# An antibody against a universal stress protein, one step at a time

The starting design was an antibody Fv that sat against a universal stress protein from Desulfomonile tiedjei, with its heavy-chain loops spread across a helix and the neighbouring strands. None of these binders was made or tested, so all structures and binding outcomes are predictions.

Target sequence: MGKRVLVAVDLHSAPEASITYGIELAARIKAPLSLIAISSSRPQGKSAARLSSSKNIDTVEDKWMDRAAAESQQKAVNLEIFVASGRFLDELIRFVRSQPTIHFIVMAAKDGSKFTSALGRLREEFDGEILLVEKAGKVTRVSDLYVQSSLWENSA

Starting design: VH: EVQLVESGGGLVQPGGSLRLSCAASGFTFSYLSAHWVRQAPGKGLEWVASIDVSDGNTYYADSVKGRFTISADTSKNTAYLQMNSLRAEDTAVYYCARDDIEYVFFPAFYYWGQGTLVTVSS VL: DIQMTQSPSSLSASVGDRVTITCRASQSIGDNLAWYQQKPGKAPKLLIYSASSLQSGVPSRFSGSRSGTDFTLTISSLQPEDFATYYCQQLDTRGSITATFGQGTKVEIK

The predicted pose of the binder on its target:
Amino acid sequence: MGKRVLVAVDLHSAPEASITYGIELAARIKAPLSLIAISSSRPQGKSAARLSSSKNIDTVEDKWMDRAAAESQQKAVNLEIFVASGRFLDELIRFVRSQPTIHFIVMAAKDGSKFTSALGRLREEFDGEILLVEKAGKVTRVSDLYVQSSLWENSA
Amino acid sequence: EVQLVESGGGLVQPGGSLRLSCAASGFTFSYLSAHWVRQAPGKGLEWVASIDVSDGNTYYADSVKGRFTISADTSKNTAYLQMNSLRAEDTAVYYCARDDIEYVFFPAFYYWGQGTLVTVSS
Amino acid sequence: DIQMTQSPSSLSASVGDRVTITCRASQSIGDNLAWYQQKPGKAPKLLIYSASSLQSGVPSRFSGSRSGTDFTLTISSLQPEDFATYYCQQLDTRGSITATFGQGTKVEIK
């Protein structure tokens, strides 16, 4: 049953809006939630590591992870946290390919042609819904038309 | 642009049946919910039925419970309302409405169709 | 069952007037209230969600507020295109889905 919600964040600057939205979506559709935190400041590892009950990340990352766990528990959402190292979109695509139950990807919206190009690649590799969350909380669903429009605008 | 288009309305005798359809275009069918709302001539809006697409659960106003059945076909991006044992008081314009996954925190009917008229008369 | 009591049922106003429409829930609904505008022969259109949040494309002269179970839609300076019927609605999709509309308020030109 493929309806798992995946929130993808930068390990060192996790956007709380993406996490909060992902939890609410998972609660609303009664789906499990996975959170993948990706560190681009470390060499690429072999695969994402599941974060168990023991913590092996510094205080800043522990703070937002603790909030995510508390919010998920309050909403009766089953949360799993994964940590990976490498380029953000590369690691995200690799994780999604390894996890066929994922149907929703939630991540922060970013500016620039590099992000837009990588988003196009993700759109081609993933059947499910891709949802971009801005800092102010606005959520945009990514369609093929959205990607083409963004490439056009960024090329100008 | 997102559009909802209802069809299947018409004239029917009391005790008869009709099936309404609501086809969505301009986005992939939502994984949240679909709704039917009716409005009798000169009257206000009345919620009729909802389906939660995430689990298939259905919910009905007391006035239609046992007579109406809401369903959805996500592959066709279409919601349906099967109306049985129709009565004169079911005469109304029937609207379909949808929520929006982008507004999961703030449930509301973000999208509405144009409505289809159902007349139940001898 | 949650009842939504909307008042007034109708009002007459002139262009430029400040218009206030109220809606009272029979029990606490938090901010789970929306406001819709409907013109004759047309489908309703969402104006306000979550009690006070303005839908995209809706003019800033529309605003919503809540005090307890009392909800208010305000049009700060009525325009010719604002003559319509307005409905409040509670909608809860957490758990069971329930929805209830108020009776409507018809705003007419004086």

Binder residues carry H: for the heavy chain or L: for the light chain, and target residues have no prefix. Numbering is sequential along each chain.

In CDR-H3, H:Ile101 lay against Leu25, Phe104 and Leu131, while its backbone hydrogen-bonded to Tyr21. H:Val104 and H:Phe105 covered the helix around Tyr21 and Glu24, and H:Glu102 reached the stretch from Val139 to Arg141. Salt bridges joined H:Asp99 to Arg28, H:Asp55 to Lys30, and H:Asp52 to both. From CDR-H1, H:Tyr31 and H:Leu32 added further packing.

## The hydrophobic patch and Arg28

The first step changed H:tyrosine 31 to lysine and H:isoleucine 101 to leucine. The tyrosine had touched Phe104 and Glu129, and the isoleucine had occupied the hydrophobic patch beside Tyr21. Against the target, this form was predicted to perform far worse than the start, which remained the working design, meaning the best so far. No reliable binding pose emerged. Either a charge near Phe104 or a differently branched side chain on the patch could have been responsible.

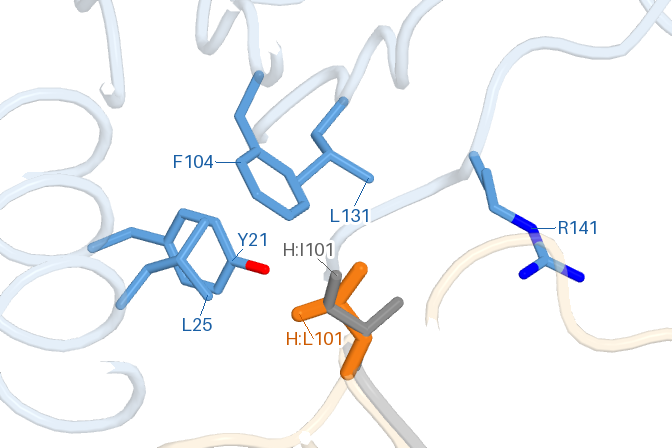
H:isoleucine 101 to leucine near Tyr21, Leu25, Phe104 and Leu131, with the old side chain gray, the new one orange and target residues blue. Each close-up shows one of several predicted models, with close polar atoms joined by dashes; a bond that most other predictions lack is treated as absent in the text.

The next step changed H:phenylalanine 27 to tyrosine, where the original ring only grazed Arg141. Introduced into this binder, the substitution was a predicted improvement for binding, and it was kept. Tyrosine made equally little contact with Arg141, but its neighbour H:Thr28 now packed against Glu129 and hydrogen-bonded to it. The benefit may therefore have been indirect, arising from how the loop sat.

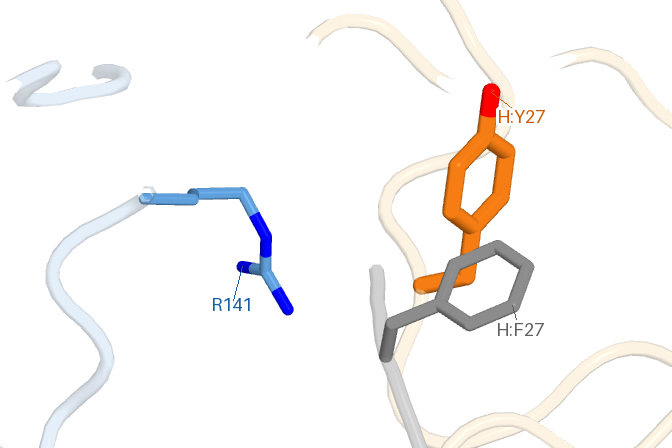
H:phenylalanine 27 to tyrosine beside Arg141.

Step three changed H:aspartate 99 to leucine and L:aspartate 31 to tyrosine. The former had bridged to Arg28, while the latter had no lasting target contact. This variant was modelled as a weaker binder than the working design and was dropped. Neither new side chain held the target, and the pose shifted, with H:Phe29 and H:Ser30 taking over from H:Gly26 and H:Thr28 at Arg141 and Glu129. Removing a charged partner of Arg28 was the likeliest cost, although the pairing left that unproven.

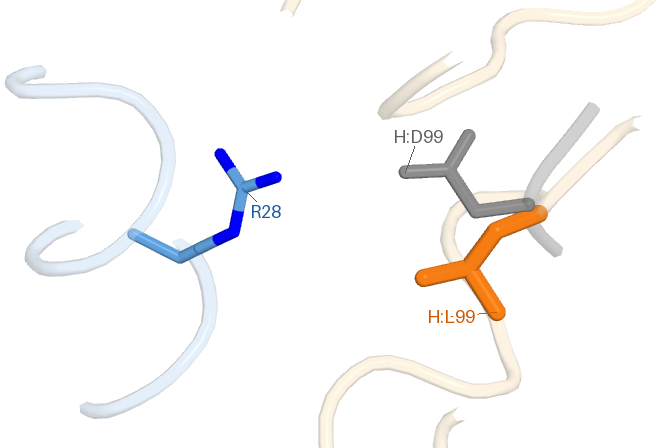
H:aspartate 99 to leucine beside Arg28.

Step four changed H:leucine 32 to glutamine and H:isoleucine 101 to tryptophan. The leucine had rested on Arg28, and the isoleucine on Leu25, Phe104 and Leu131. The pair made predicted binding far worse and was discarded. The antibody could no longer be placed with confidence. Tryptophan may have been too bulky for the patch, though the polar glutamine could also have contributed.

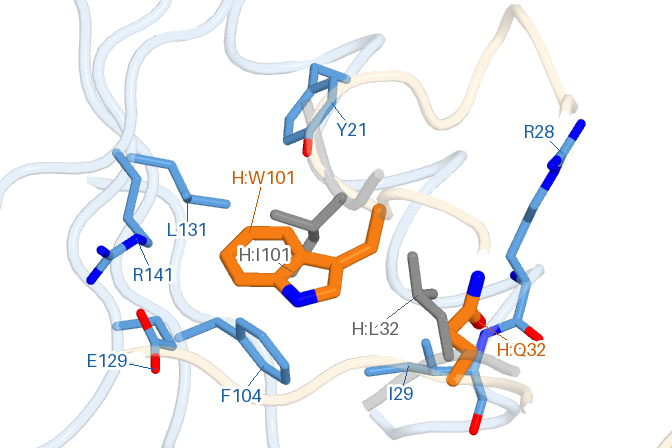
H:isoleucine 101 to tryptophan and H:leucine 32 to glutamine among Tyr21, Arg28, Phe104 and Leu131.

## The strands around Arg141

Step five changed H:aspartate 99 to glutamate and H:glutamate 102 to leucine. H:Asp99 had paired with Arg28, while H:Glu102 had lain along Val139, Thr140 and Arg141, hydrogen-bonding to the backbone of Arg141. The binder bearing both was expected to engage the target more tightly, and it became the working design. H:Glu99 preserved the salt bridge, and H:Leu102 packed against Val139 and Arg141. The hydrogen bond disappeared, as did the links from H:Gly26 to Arg141 and from H:Thr28 to Glu129. A longer reach toward Arg28, a nonpolar partner for Val139, or both apparently outweighed those losses.

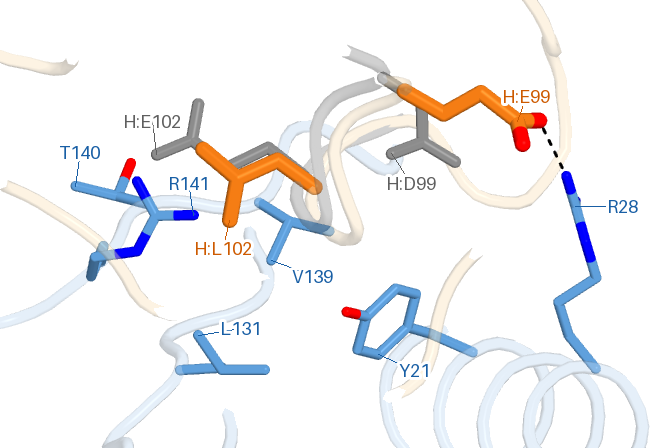
H:glutamate 102 to leucine and H:aspartate 99 to glutamate with Arg28, Val139, Thr140 and Arg141.

Step six changed H:threonine 28 to tyrosine and H:aspartate 100 to serine. By then the threonine only brushed Glu129, and the aspartate formed a salt bridge with Arg141. Against the target, this form was computed to perform worse than the working design, so it was set aside. H:Tyr28 lay against Glu129, but H:Ser100 found no steady partner. The added packing probably could not repay the lost charge pair.

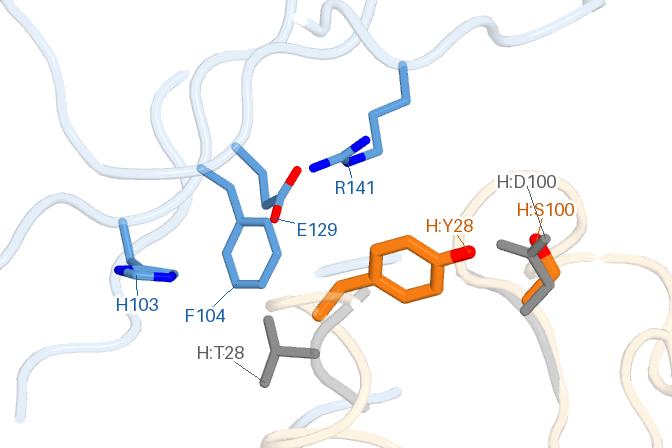
H:threonine 28 to tyrosine and H:aspartate 100 to serine near His103, Phe104, Glu129 and Arg141.

Step seven changed only H:aspartate 100 to glutamine, again replacing the partner of Arg141. The substitution was a predicted setback for binding and was not kept. Glutamine made no lasting contact, although H:Leu102 gained packing against Thr140. With serine and glutamine both failing to hold the arginine, the position seemed to need negative charge rather than polarity alone.

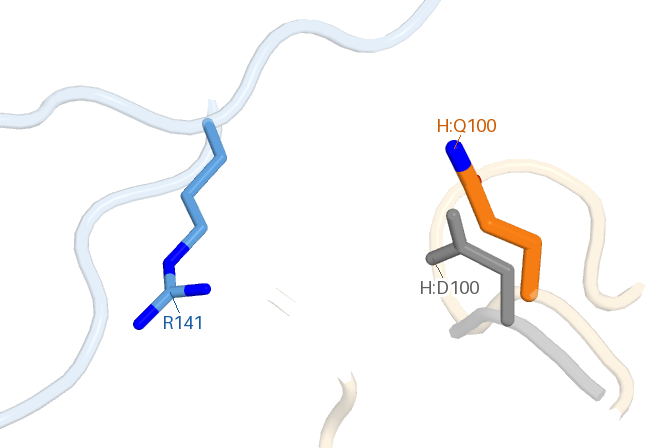
H:aspartate 100 to glutamine beside Arg141.

Step eight returned H:tyrosine 27 to phenylalanine, at a stage when the tyrosine lay against Glu129 and Arg141. The variant was modelled as about equally effective, and the working design retained tyrosine. Phenylalanine had no steady contact, so the ring's packing seemed to matter little. Perhaps tyrosine's earlier advantage had depended on the H:Thr28 contacts, which had since faded.

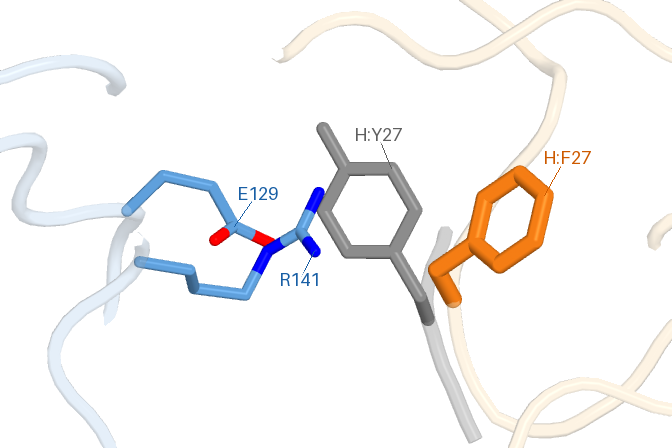
H:tyrosine 27 to phenylalanine near Glu129 and Arg141.

Step nine changed H:leucine 102 to lysine and H:proline 107 to phenylalanine. The leucine had touched Val139 and Arg141, while the proline had no regular partner. Together they made predicted binding worse, and neither was retained. H:Lys102 still packed along Val139, Thr140 and Arg141, and H:Phe107 reached Arg28 as H:Val104 lost touch with it. Either a positive charge beside Arg141 or the rearrangement around Arg28 could have explained the decline.

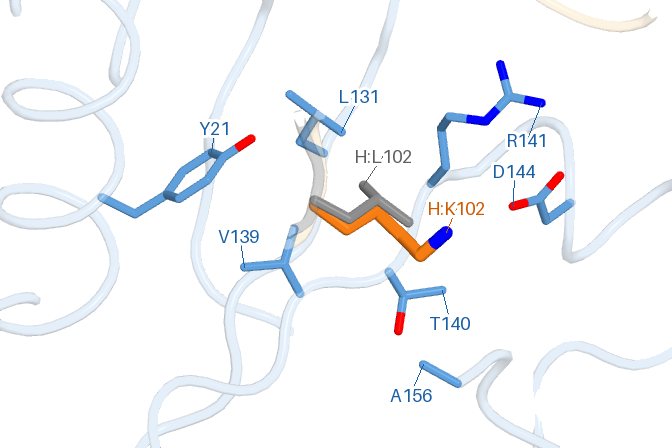
H:leucine 102 to lysine with Tyr21, Leu131, Val139, Thr140 and Arg141.

## The helix face at Tyr21 and Glu24

Step ten changed H:isoleucine 101 to threonine and H:valine 104 to proline. The isoleucine had still filled the hydrophobic patch, and the valine had touched Tyr21, Glu24 and Arg28. The binder bearing this pair was expected to engage far less tightly and was rejected. It had no dependable pose. Threonine offered less nonpolar surface and proline restricted the backbone, so either might have unseated the loop.

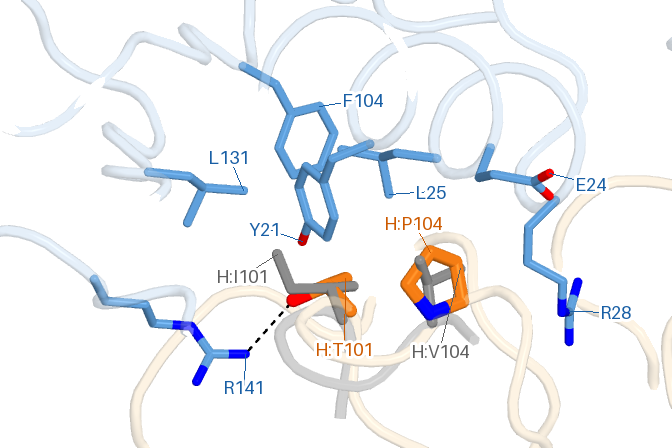
H:isoleucine 101 to threonine and H:valine 104 to proline near Tyr21, Glu24, Leu25, Arg28 and Phe104.

Step eleven changed H:phenylalanine 105 to leucine and L:threonine 93 to valine. The ring had covered Thr20, Tyr21 and Glu24, while the threonine had scarcely reached Arg28. Against the target, this form was predicted to perform better, and it became the working design. H:Leu105 kept Tyr21 and Glu24 but released Thr20, L:Val93 packed against Arg28, and H:Ser54 gained a hydrogen bond to that arginine's backbone. Valine may have suited the arginine's hydrocarbon stem, or the smaller leucine may have eased the fit, but neither was tried alone.

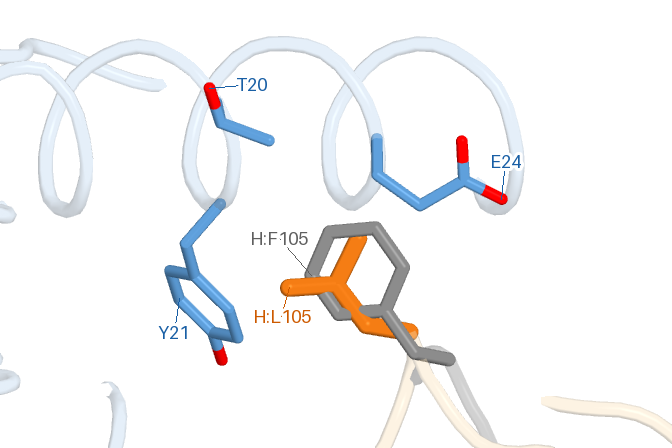
H:phenylalanine 105 to leucine against Thr20, Tyr21 and Glu24.

## The CDR-H1 and CDR-H2 side

Step twelve changed H:threonine 28 to tryptophan, at a position then lacking steady contact. Introduced into this binder, it was a neutral change for predicted binding and was not adopted. The tryptophan rested on Arg141, but H:Ser54 lost its bond to the Arg28 backbone, and L:Arg94 came near the similarly charged Lys75. These effects may have cancelled.

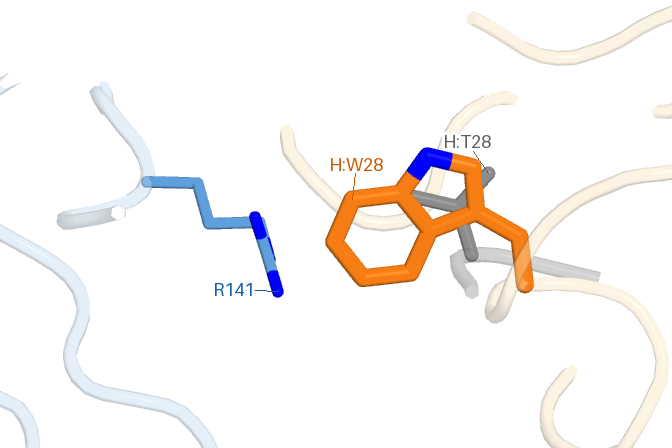
H:threonine 28 to tryptophan beside Arg141.

Step thirteen changed H:tyrosine 27 to phenylalanine and H:tyrosine 31 to leucine. H:Tyr27 had touched Arg141, while H:Tyr31 had packed against Ile29, His103 and Phe104 and hydrogen-bonded to His103. The variant was modelled to bind about as well as the working design, which stayed unchanged. Neither replacement kept a steady contact, so the contacts did not explain why so little was lost.

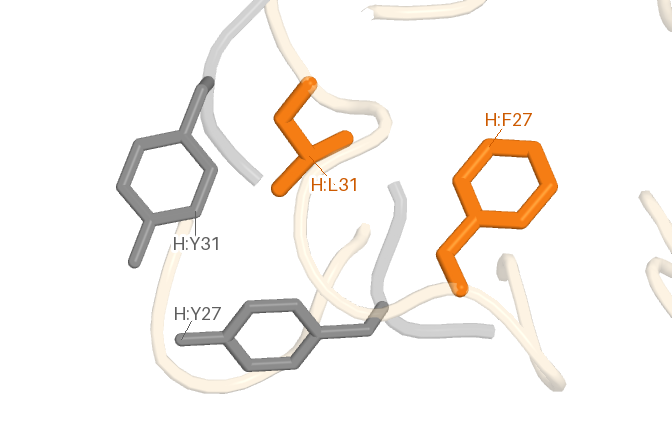
H:tyrosine 31 to leucine and H:tyrosine 27 to phenylalanine, with the old binder overlaid on the new pose and no target residue near enough to draw.

Step fourteen changed H:leucine 32 to tryptophan and H:aspartate 55 to glutamate. The leucine had leaned on Arg28, and the aspartate had formed a salt bridge with Lys30. The substitutions made computed binding worse and were dropped. H:Trp32 lay against Leu25 and Ile29 instead, and H:Glu55 touched Lys30 without bridging to it. H:Ser33 gained a hydrogen bond to Arg28, but H:Ser54 lost its hold on Arg28 and Lys30. Either larger side chain could have disturbed this polar network.

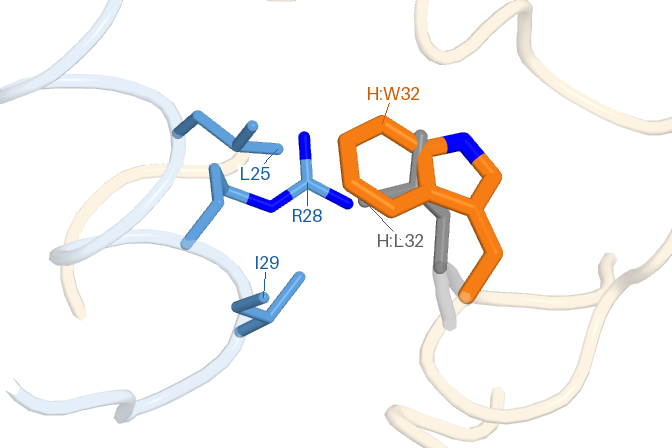
H:leucine 32 to tryptophan near Leu25, Arg28 and Ile29.

## The interface as a whole

The best design came from step eleven and was predicted to bind far better than the start. It carried H:Tyr27, H:Glu99, H:Leu102, H:Leu105 and L:Val93.

Final design: VH: EVQLVESGGGLVQPGGSLRLSCAASGYTFSYLSAHWVRQAPGKGLEWVASIDVSDGNTYYADSVKGRFTISADTSKNTAYLQMNSLRAEDTAVYYCAREDILYVLFPAFYYWGQGTLVTVSS VL: DIQMTQSPSSLSASVGDRVTITCRASQSIGDNLAWYQQKPGKAPKLLIYSASSLQSGVPSRFSGSRSGTDFTLTISSLQPEDFATYYCQQLDVRGSITATFGQGTKVEIK

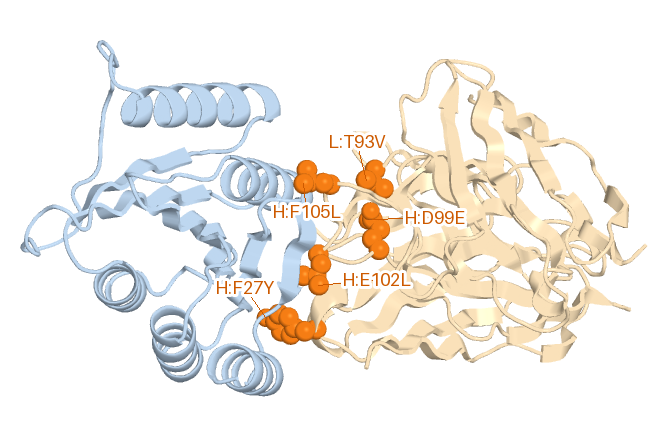
The whole final complex, with the target pale blue, the binder pale orange and side chains that differ from the start as orange spheres.

The predictions favored an aliphatic CDR-H3 surface: H:Ile101 on Leu25 and Phe104, H:Leu102 on Val139, and H:Val104 and H:Leu105 along the helix, with L:Val93 nearby on Arg28. Around it, they favored acids facing the target's basic residues, with H:Glu99 at Arg28 and H:Asp52 and H:Asp55 at Lys30, supported by H:Ser54. Aspartate was also preferred at H:100, although its bridge to Arg141 was not among the final design's main contacts. L:Arg94 supplied the opposite pairing with Glu24, while H:27, H:28 and H:31 each tolerated some change.

The strongest predicted warning concerned H:Ile101: every variant that replaced it lost a reliable pose, though each also carried another substitution. The predictions likewise argued against removing the charge at H:100 and, on the evidence of paired substitutions only, against an uncharged H:99, lysine at H:102, proline at H:104, and extra bulk at H:32 and H:55.